The target is a SPOR domain-containing protein from Helicobacter bizzozeronii: VPTPIPQNPAPKALSAPSIPKGFYLQVGVFSKTPNPHFLEQIKQYPHQVQEINGQKRYLIGPYANREQADAQIAPITEHIGKPVHVEIK

The starting binder is a nanobody of 122 residues: DVQLVESGGGSVQAGGSLRLSCAASGRTGDLFIMAWFRQAPGKEREFVVAIVRSSGGTSYADSVKGRFTISVDNAKDTVYLQMNSLKPEDTAVYYCAAAERYYDDWRNYGYWGLGTQVTVSS

In silico complex, binder last:
């Protein structure tokens, strides 16, 4: 008789969420303490925080495609700095 | 190309003051944030302070808050670091650095000066 497969309940209360797939504009990366002015500025954007190799990477988005992300490069550059494209697959 | 040139380093006794300058030249339009890092013998390069050129927004390492002040003169593409109440622990080579976006880790900064020595004796 096979043992039951362990099941996690479908959680309503979320664990650390995965970053939604899509195109993003990366605007800040911090190892220790994000710049306080950056933290105020980023609140104005829907964004995700990706933690890789001890760094928190701030990603504005998601955008449905590269063209929609590109349309935001100029206003973002003027406000919070020149972004780097990132695609979460 | 971009050049960053530091000046103003030297030797002072504890409690003294120094003012560092970093002049940027060349294609400076992409320099969004300018920062000072320092490296003491046997230690990793550490973040000291940064300023966003357009907004004047600043970030300071806890070890220098209240003693160091950064400012920028965008007409001269120059940042200044006023260092007051200096301690022997502030002894290091101080590097000017710049980047196109917000960073606090030296590994992410793409533009660097050659550094200026600051020595604080007890």
């Amino acid at each position: 008789v096979p043992t039951p497969i362990p099941q996690n309940p479908a959680p309503k209360a979320l664990s650390a969420p995965s970053i939604p797939k899509g195109f993003y504009l990366q605007v800040g990366v911090f190892s220790k303490t994000p710049n306080p002015h950056f933290l105020e500025q980023i609140k104005q954007y829907p964004h995700q925080v990706q933690e890789i190799n001890g760094q928190k990477r701030y990603l504005i988005g998601p955008y449905a495609n590269r063209e929609q992300a590109d349309a935001q490069i100029a206003p973002i550059t003027e406000h919070i700095g020149k972004p780097v494209h990132v695609e979460i697959k | 190309d971009v050049q960053l040139v530091e000046s103003g380093g030297g030797s002072v006794q504890a409690g003294g003051s120094l003012r560092l300058s970093c002049a940027a030249s060349g294609r400076t339009g992409d320099l969004f944030i300018m920062a000072w890092f320092r490296q003491a013998p046997g230690k990793e390069r550490e973040f000291v302070v940064a300023i966003v050129r357009s907004s004047g927004g600043t970030s300071y390492a806890d070890s220098v808050k209240g003693r160091f002040t950064i400012s920028v003169d965008n007409a001269k593409d120059t940042v200044y670091l006023q260092m007051n109440s200096l301690k022997p622990e502030d002894t290091a080579v101080y590097y000017c650095a710049a980047a196109e976006r917000y960073y606090d880790d030296w590994r992410n900064y793409g533009y660097w000066g050659l550094g200026t020595q600051v020595t604080v004796s007890s």

The site spans a target strand running from Gln26 to Phe30, a helix carrying His37, Phe38 and Gln41, the loop between them, and a stretch from His79 to Val84. The nanobody meets it mainly through CDR3, whose Tyr102 pairs backbone to backbone with target Val29, while CDR1 and CDR2 add side contacts. Numbering is sequential along each chain, with no antibody scheme. All structures and effects here are computer predictions, not measurements.

Is R101K+N108D predicted to strengthen or weaken binding? It is predicted to weaken it sharply, leaving no reliable bound pose. In the starting CDR3, Arg101 hydrogen bonds to the backbone of target Lys82 and rests on Val84, while Asn108 hydrogen bonds to target Gln55. Lysine lacks arginine's broad guanidinium group and aspartate lacks asparagine's hydrogen bond donor, so either could be responsible.

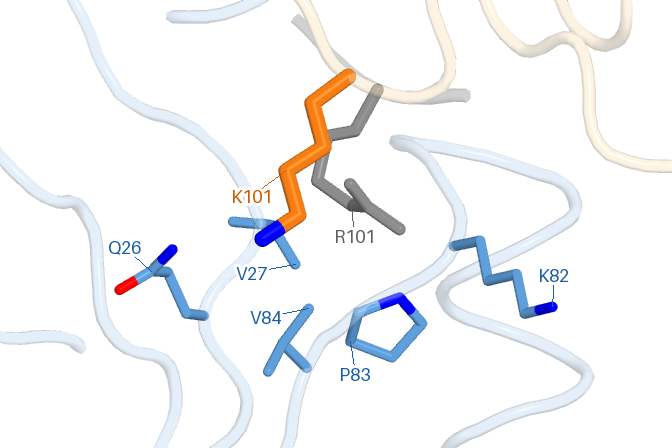
R101K near target Val27, Lys82 and Val84, with the old side chain in gray, the new one in orange and target residues in blue. Each close-up shows one of several predicted models, with close polar atoms joined by dashes; the description keeps to bonds found in a majority of the models.

How does F32Y+G110K change binding? It badly erodes predicted binding, and the nanobody finds no convincing placement. Phe32 in CDR1 lies against target Ile80 and Gly81, whereas Gly110 in CDR3 has no consistent partner. The pair adds a hydroxyl at the interface and a charge away from it, and their effects cannot be separated here.

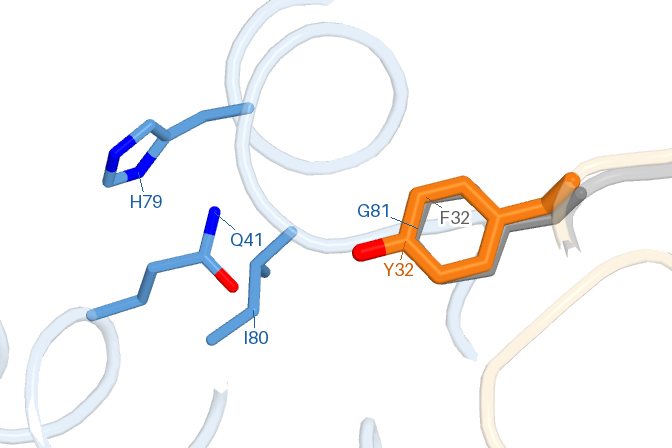
F32Y, laid onto the earlier design's pose, beside target Gln41, Ile80 and Gly81.

Is Y102S+Y103F a poorer binder than the best design so far? Yes, it is predicted to be far poorer, with no dependable pose. Besides its backbone pairing, Tyr102 contacts target Phe30, Asn35, Phe38 and Ile80 and hydrogen bonds to Gln41. Tyr103 covers target Val29. Serine gives up most of one side chain and phenylalanine drops the other's hydroxyl, and either loss may matter.

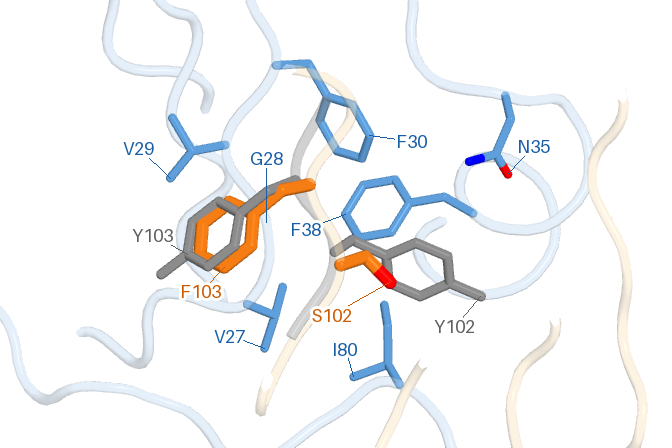
Y102S+Y103F near target Val29, Phe30, Phe38 and Ile80.

Should S59R strengthen or weaken binding? The prediction is a large weakening, with no settled complex. Ser59 in CDR2 sits against target Asn35, and a long, charged arginine may not fit where a small side chain does. The starting design remains the best so far.

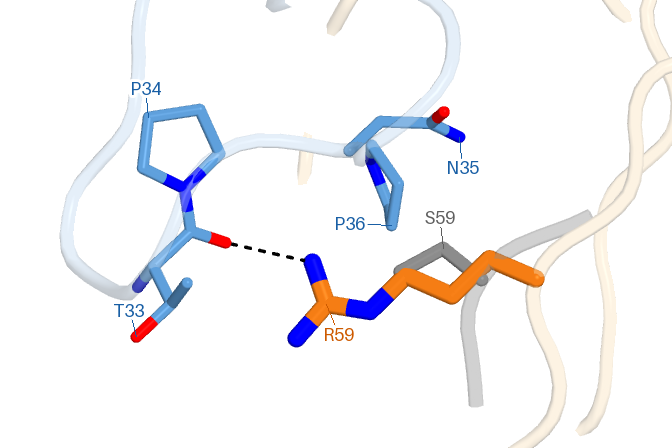
S59R beside target Thr33, Pro34, Asn35 and Pro36.

What does G57Y+G110K do to binding? It boosts predicted binding, and both substitutions are carried forward. Gly57 in CDR2 only grazes target His37, but tyrosine lays a ring against both His37 and Asn35. Lys110 makes no lasting target contact. Elsewhere, binder Asp30 takes over the salt bridge to target Lys82 from Glu100, which now leans on that lysine, and Tyr102 lets go of target Asn35 and Gln41. The new ring is a plausible source of the gain, though Lys110 may contribute.

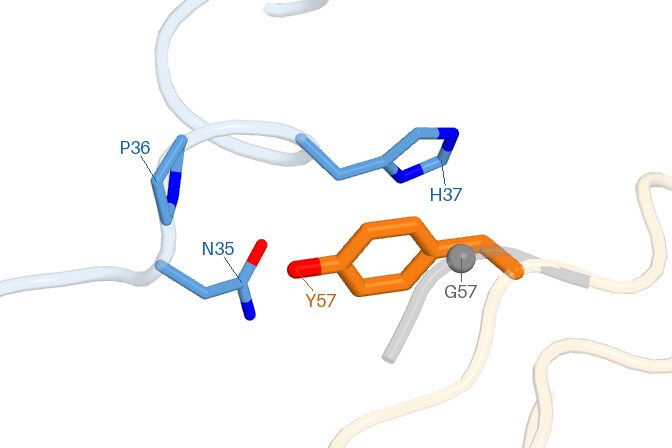
G57Y beside target Asn35, Pro36 and His37.

Does Y103L bind more poorly than the best design so far? Yes, much more poorly in the prediction. Leucine still touches target Val29, as tyrosine does, and binder Tyr102 even gains a contact with target His37. The contacts do not explain the drop, though tyrosine's flat ring or hydroxyl may help shape CDR3.

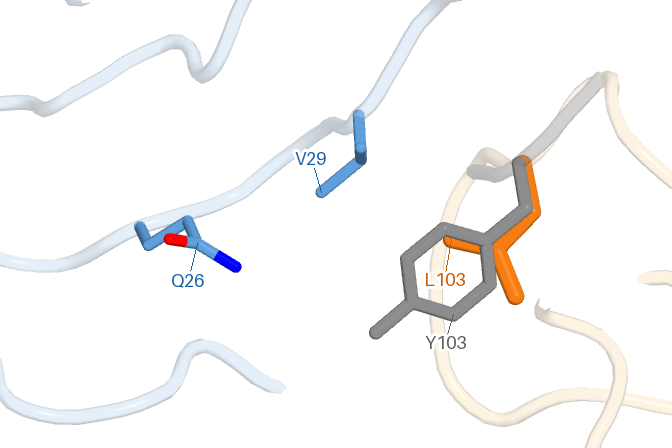
Y103L near target Gln26 and Val29.

Is I33L expected to strengthen or weaken binding? It is expected to strengthen it, and Leu33 is kept. Neither side chain at this CDR1 position steadily touches the target, so the contacts offer no explanation. Moving the branch point away from the backbone might improve packing within the nanobody.

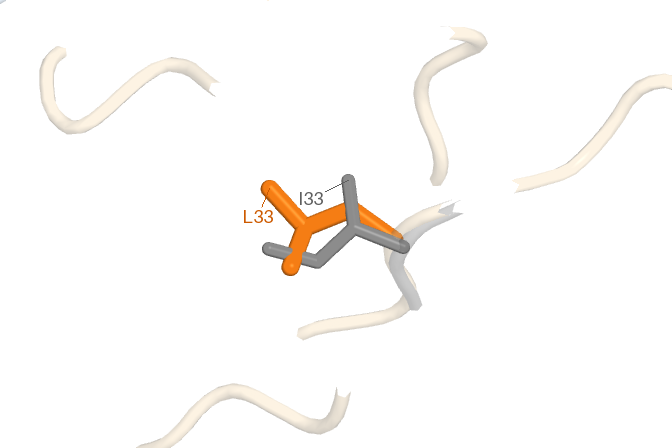
I33L, with no target residue close enough to be drawn.

How does E100T+Y103H affect binding? It severely erodes predicted binding, and no trustworthy pose remains. Glu100 pairs its backbone with target Lys82 and also lies against that residue. Threonine is shorter and uncharged, while histidine offers target Val29 a smaller, more polar ring than Tyr103. The blame cannot be divided, although the leucine variant already shows that position 103 is sensitive.

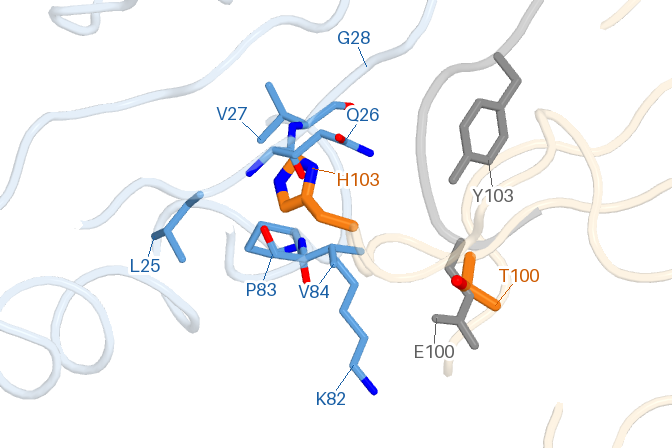
E100T+Y103H, laid onto the earlier design's pose, near target Gln26, Val27, Lys82 and Val84.

Is Y102F a poorer binder than the best design so far? No, it is predicted to be about equivalent, and tyrosine stays. Phenylalanine preserves the backbone pairing with target Val29 and the contacts with Phe30 and Phe38. It loses Ile80, and the hydrogen bond that Tyr102 now makes to target His37 becomes simple packing. The hydroxyl appears dispensable here.

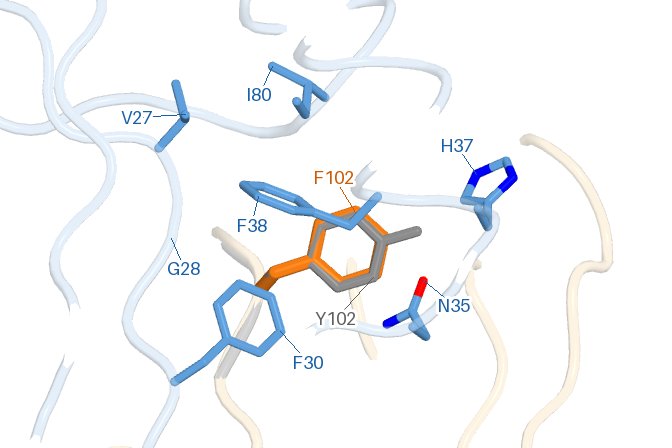
Y102F among target Phe30, His37, Phe38 and Ile80.

Is Y57H predicted to strengthen or weaken binding? It is predicted to weaken it. The smaller ring keeps target His37 but no longer reaches Asn35. Binder Ser59 gains a hydrogen bond to that asparagine, and Tyr102 switches its hydrogen bond from target His37 to Gln41, but these adjustments apparently fail to compensate.

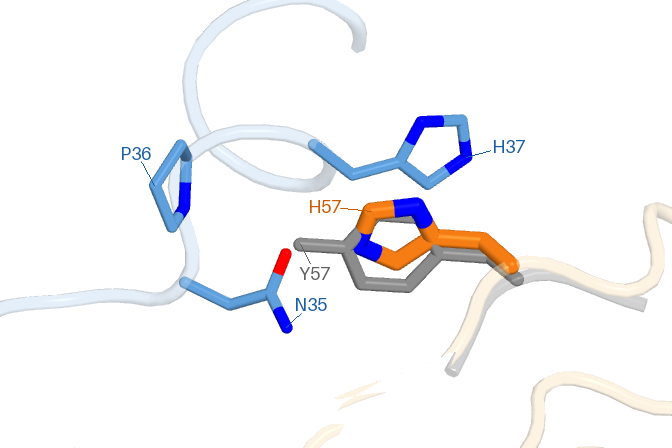
Y57H beside target Asn35, Pro36 and His37.

What happens to binding with Y57I+Y102V? Predicted binding falls steeply, and the complex has no well-defined pose. Tyr57 spans target Asn35 and His37, while Tyr102 contacts Phe30, Phe38 and Ile80. Both rings give way to shorter side chains that branch next to the backbone, so lost reach at either position could contribute.

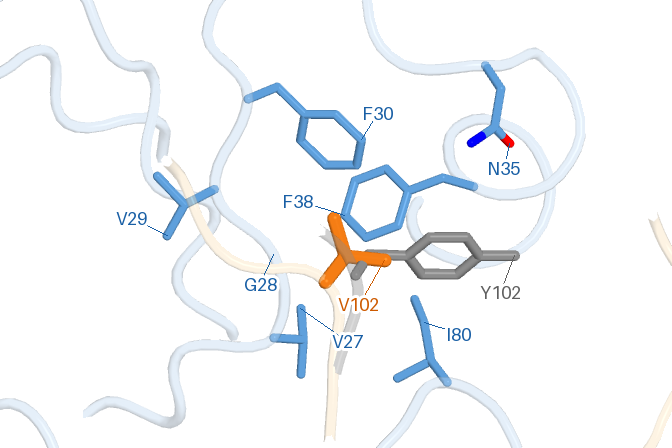
Y102V, laid onto the earlier design's pose, near target Val29, Phe30, Phe38 and Ile80.

Is Y57I alone a poorer binder than the best design so far? Yes, it is predicted to be poorer. Like histidine, isoleucine holds on to target His37 and loses Asn35, suggesting that hydrophobicity alone is insufficient. The pose survives, however, which implicates Val102 in the steeper fall of the double substitution.

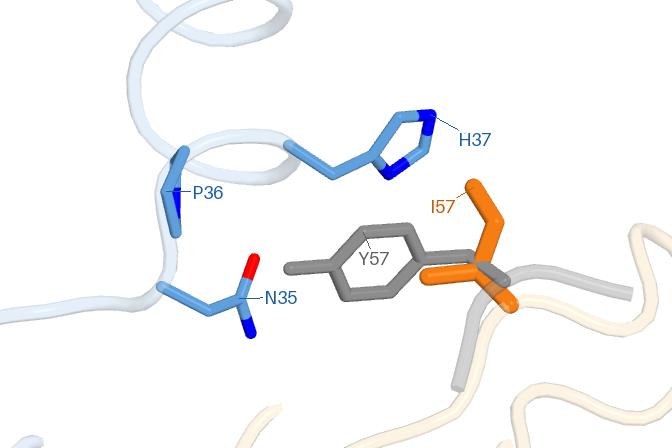
Y57I beside target Asn35, Pro36 and His37.

Should Y102E strengthen or weaken binding? Neither: predicted binding stays about the same, and the substitution is not adopted. Glutamate retains the backbone pairing with target Val29 and still contacts Phe30 and Phe38. It gives up Ile80 and hydrogen bonds to target Asn35 in place of His37. Binder Phe32 picks up target His79, while Asp105 loses its hydrogen bond to target Ser31. An aromatic ring therefore seems optional at 102, provided the backbone pairing and the contact with Phe30 survive.

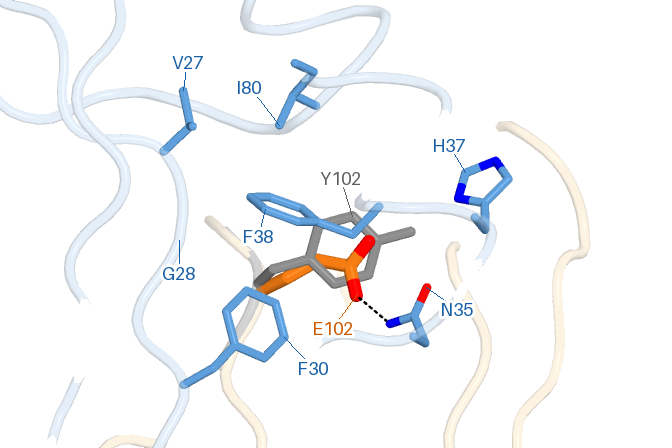
Y102E among target Phe30, Asn35, His37 and Phe38.

How does Y57Q change binding? It erodes predicted binding. Glutamine touches target His37 but not Asn35, and binder Tyr102 again trades its hydrogen bond to His37 for one to target Gln41. Histidine, isoleucine and glutamine differ chemically yet lose the same contact, suggesting that tyrosine's advantage is a ring broad enough to cover both target residues.

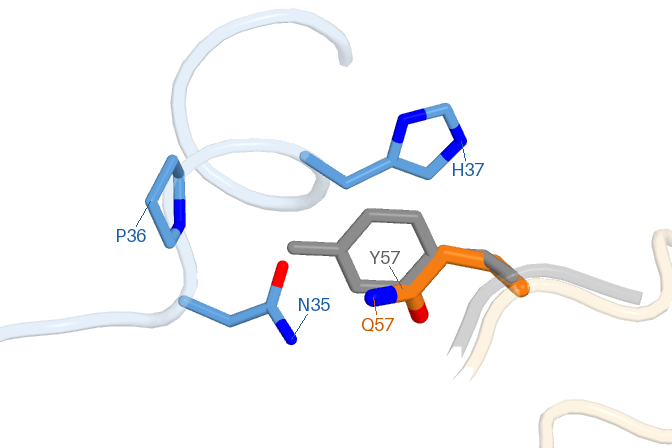
Y57Q beside target Asn35, Pro36 and His37.

Is F32Y alone a poorer binder than the best design so far? No, it is a better predicted binder, and it is carried forward. Tyr32 keeps phenylalanine's contacts with target Ile80 and Gly81 and adds a hydrogen bond to Gln41, a natural partner for its hydroxyl. Binder Tyr102 leaves target His37, Phe38 and Ile80, hydrogen bonds to Asn35, and extends its backbone pairing to Val27. The earlier F32Y+G110K design fared very badly, yet this one contains both substitutions. The only differences are Tyr57 and Leu33, so one or both appear to make the combination workable.

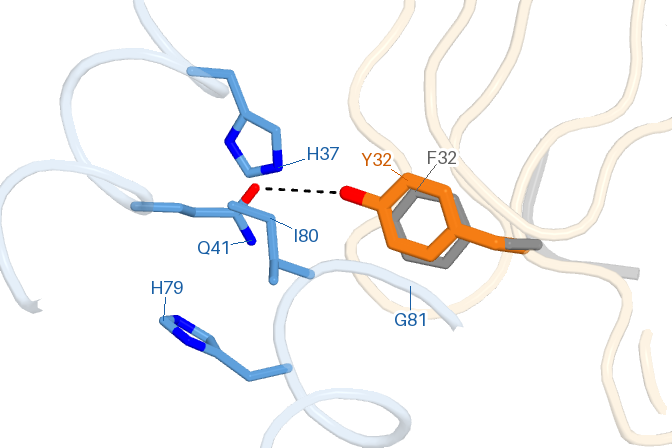
F32Y beside target Gln41, Ile80 and Gly81.

Is Y102R predicted to strengthen or weaken binding? It is predicted to weaken it greatly, with no credible pose, so tyrosine stays. Tyr102 here pairs with the backbones of target Val27 and Val29, rests on Phe30 and hydrogen bonds to Asn35. Since phenylalanine and glutamate are tolerated before Tyr32 is added, arginine's length or positive charge is a likelier problem than the missing ring, though the changed surroundings may also matter.

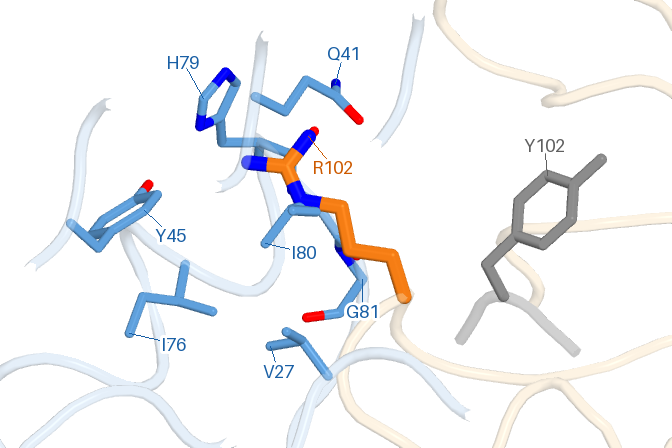
Y102R, laid onto the earlier design's pose, near target Val27, Gln41, Tyr45 and Ile80.

The best design overall carries F32Y+I33L+G57Y+G110K, with a confidently modelled interface and far better predicted binding than the start: DVQLVESGGGSVQAGGSLRLSCAASGRTGDLYLMAWFRQAPGKEREFVVAIVRSSGYTSYADSVKGRFTISVDNAKDTVYLQMNSLKPEDTAVYYCAAAERYYDDWRNYKYWGLGTQVTVSS

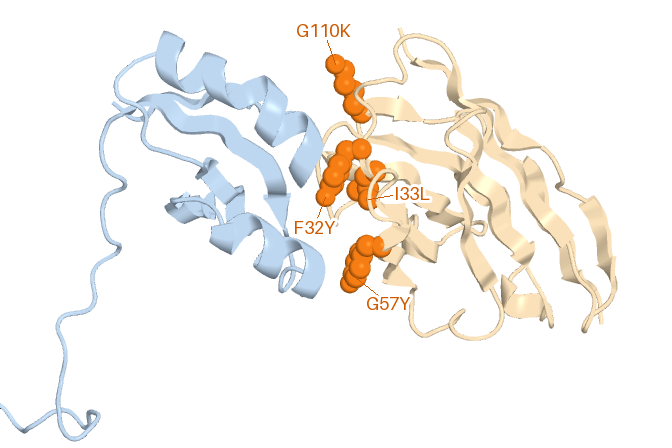
The final complex, with the target in pale blue, the binder in pale orange and side chains that differ from the start as orange spheres.

For this target, the predictions favor a CDR3 that pairs its backbone with target Val27, Val29 and Lys82. Binder position 102 suits a side chain that lies against target Phe30, with tyrosine retained and phenylalanine or glutamate comparable in an earlier design. Tyr103 is preferred over target Val29. Arg101 rests on target Val27 and Val84, while Asp104, Asp105 and Asn108 supply hydrogen bonds around target Ser31, Lys32 and Gln55, though none of these binder residues is changed on its own.

Around that core, the predictions favor Tyr57 spanning target Asn35 and His37, and Leu33 as an apparently indirect support. With those in place, they favor Tyr32 linking target Ile80 and Gly81 to Gln41. Binder Asp30 provides an acidic partner for target Lys82, and Lys110 has no demonstrated role. The predictions argue against arginine at 59 or 102, leucine at 103, and smaller side chains at 57. Serine or valine at 102 also looks risky, although each appears only alongside another substitution.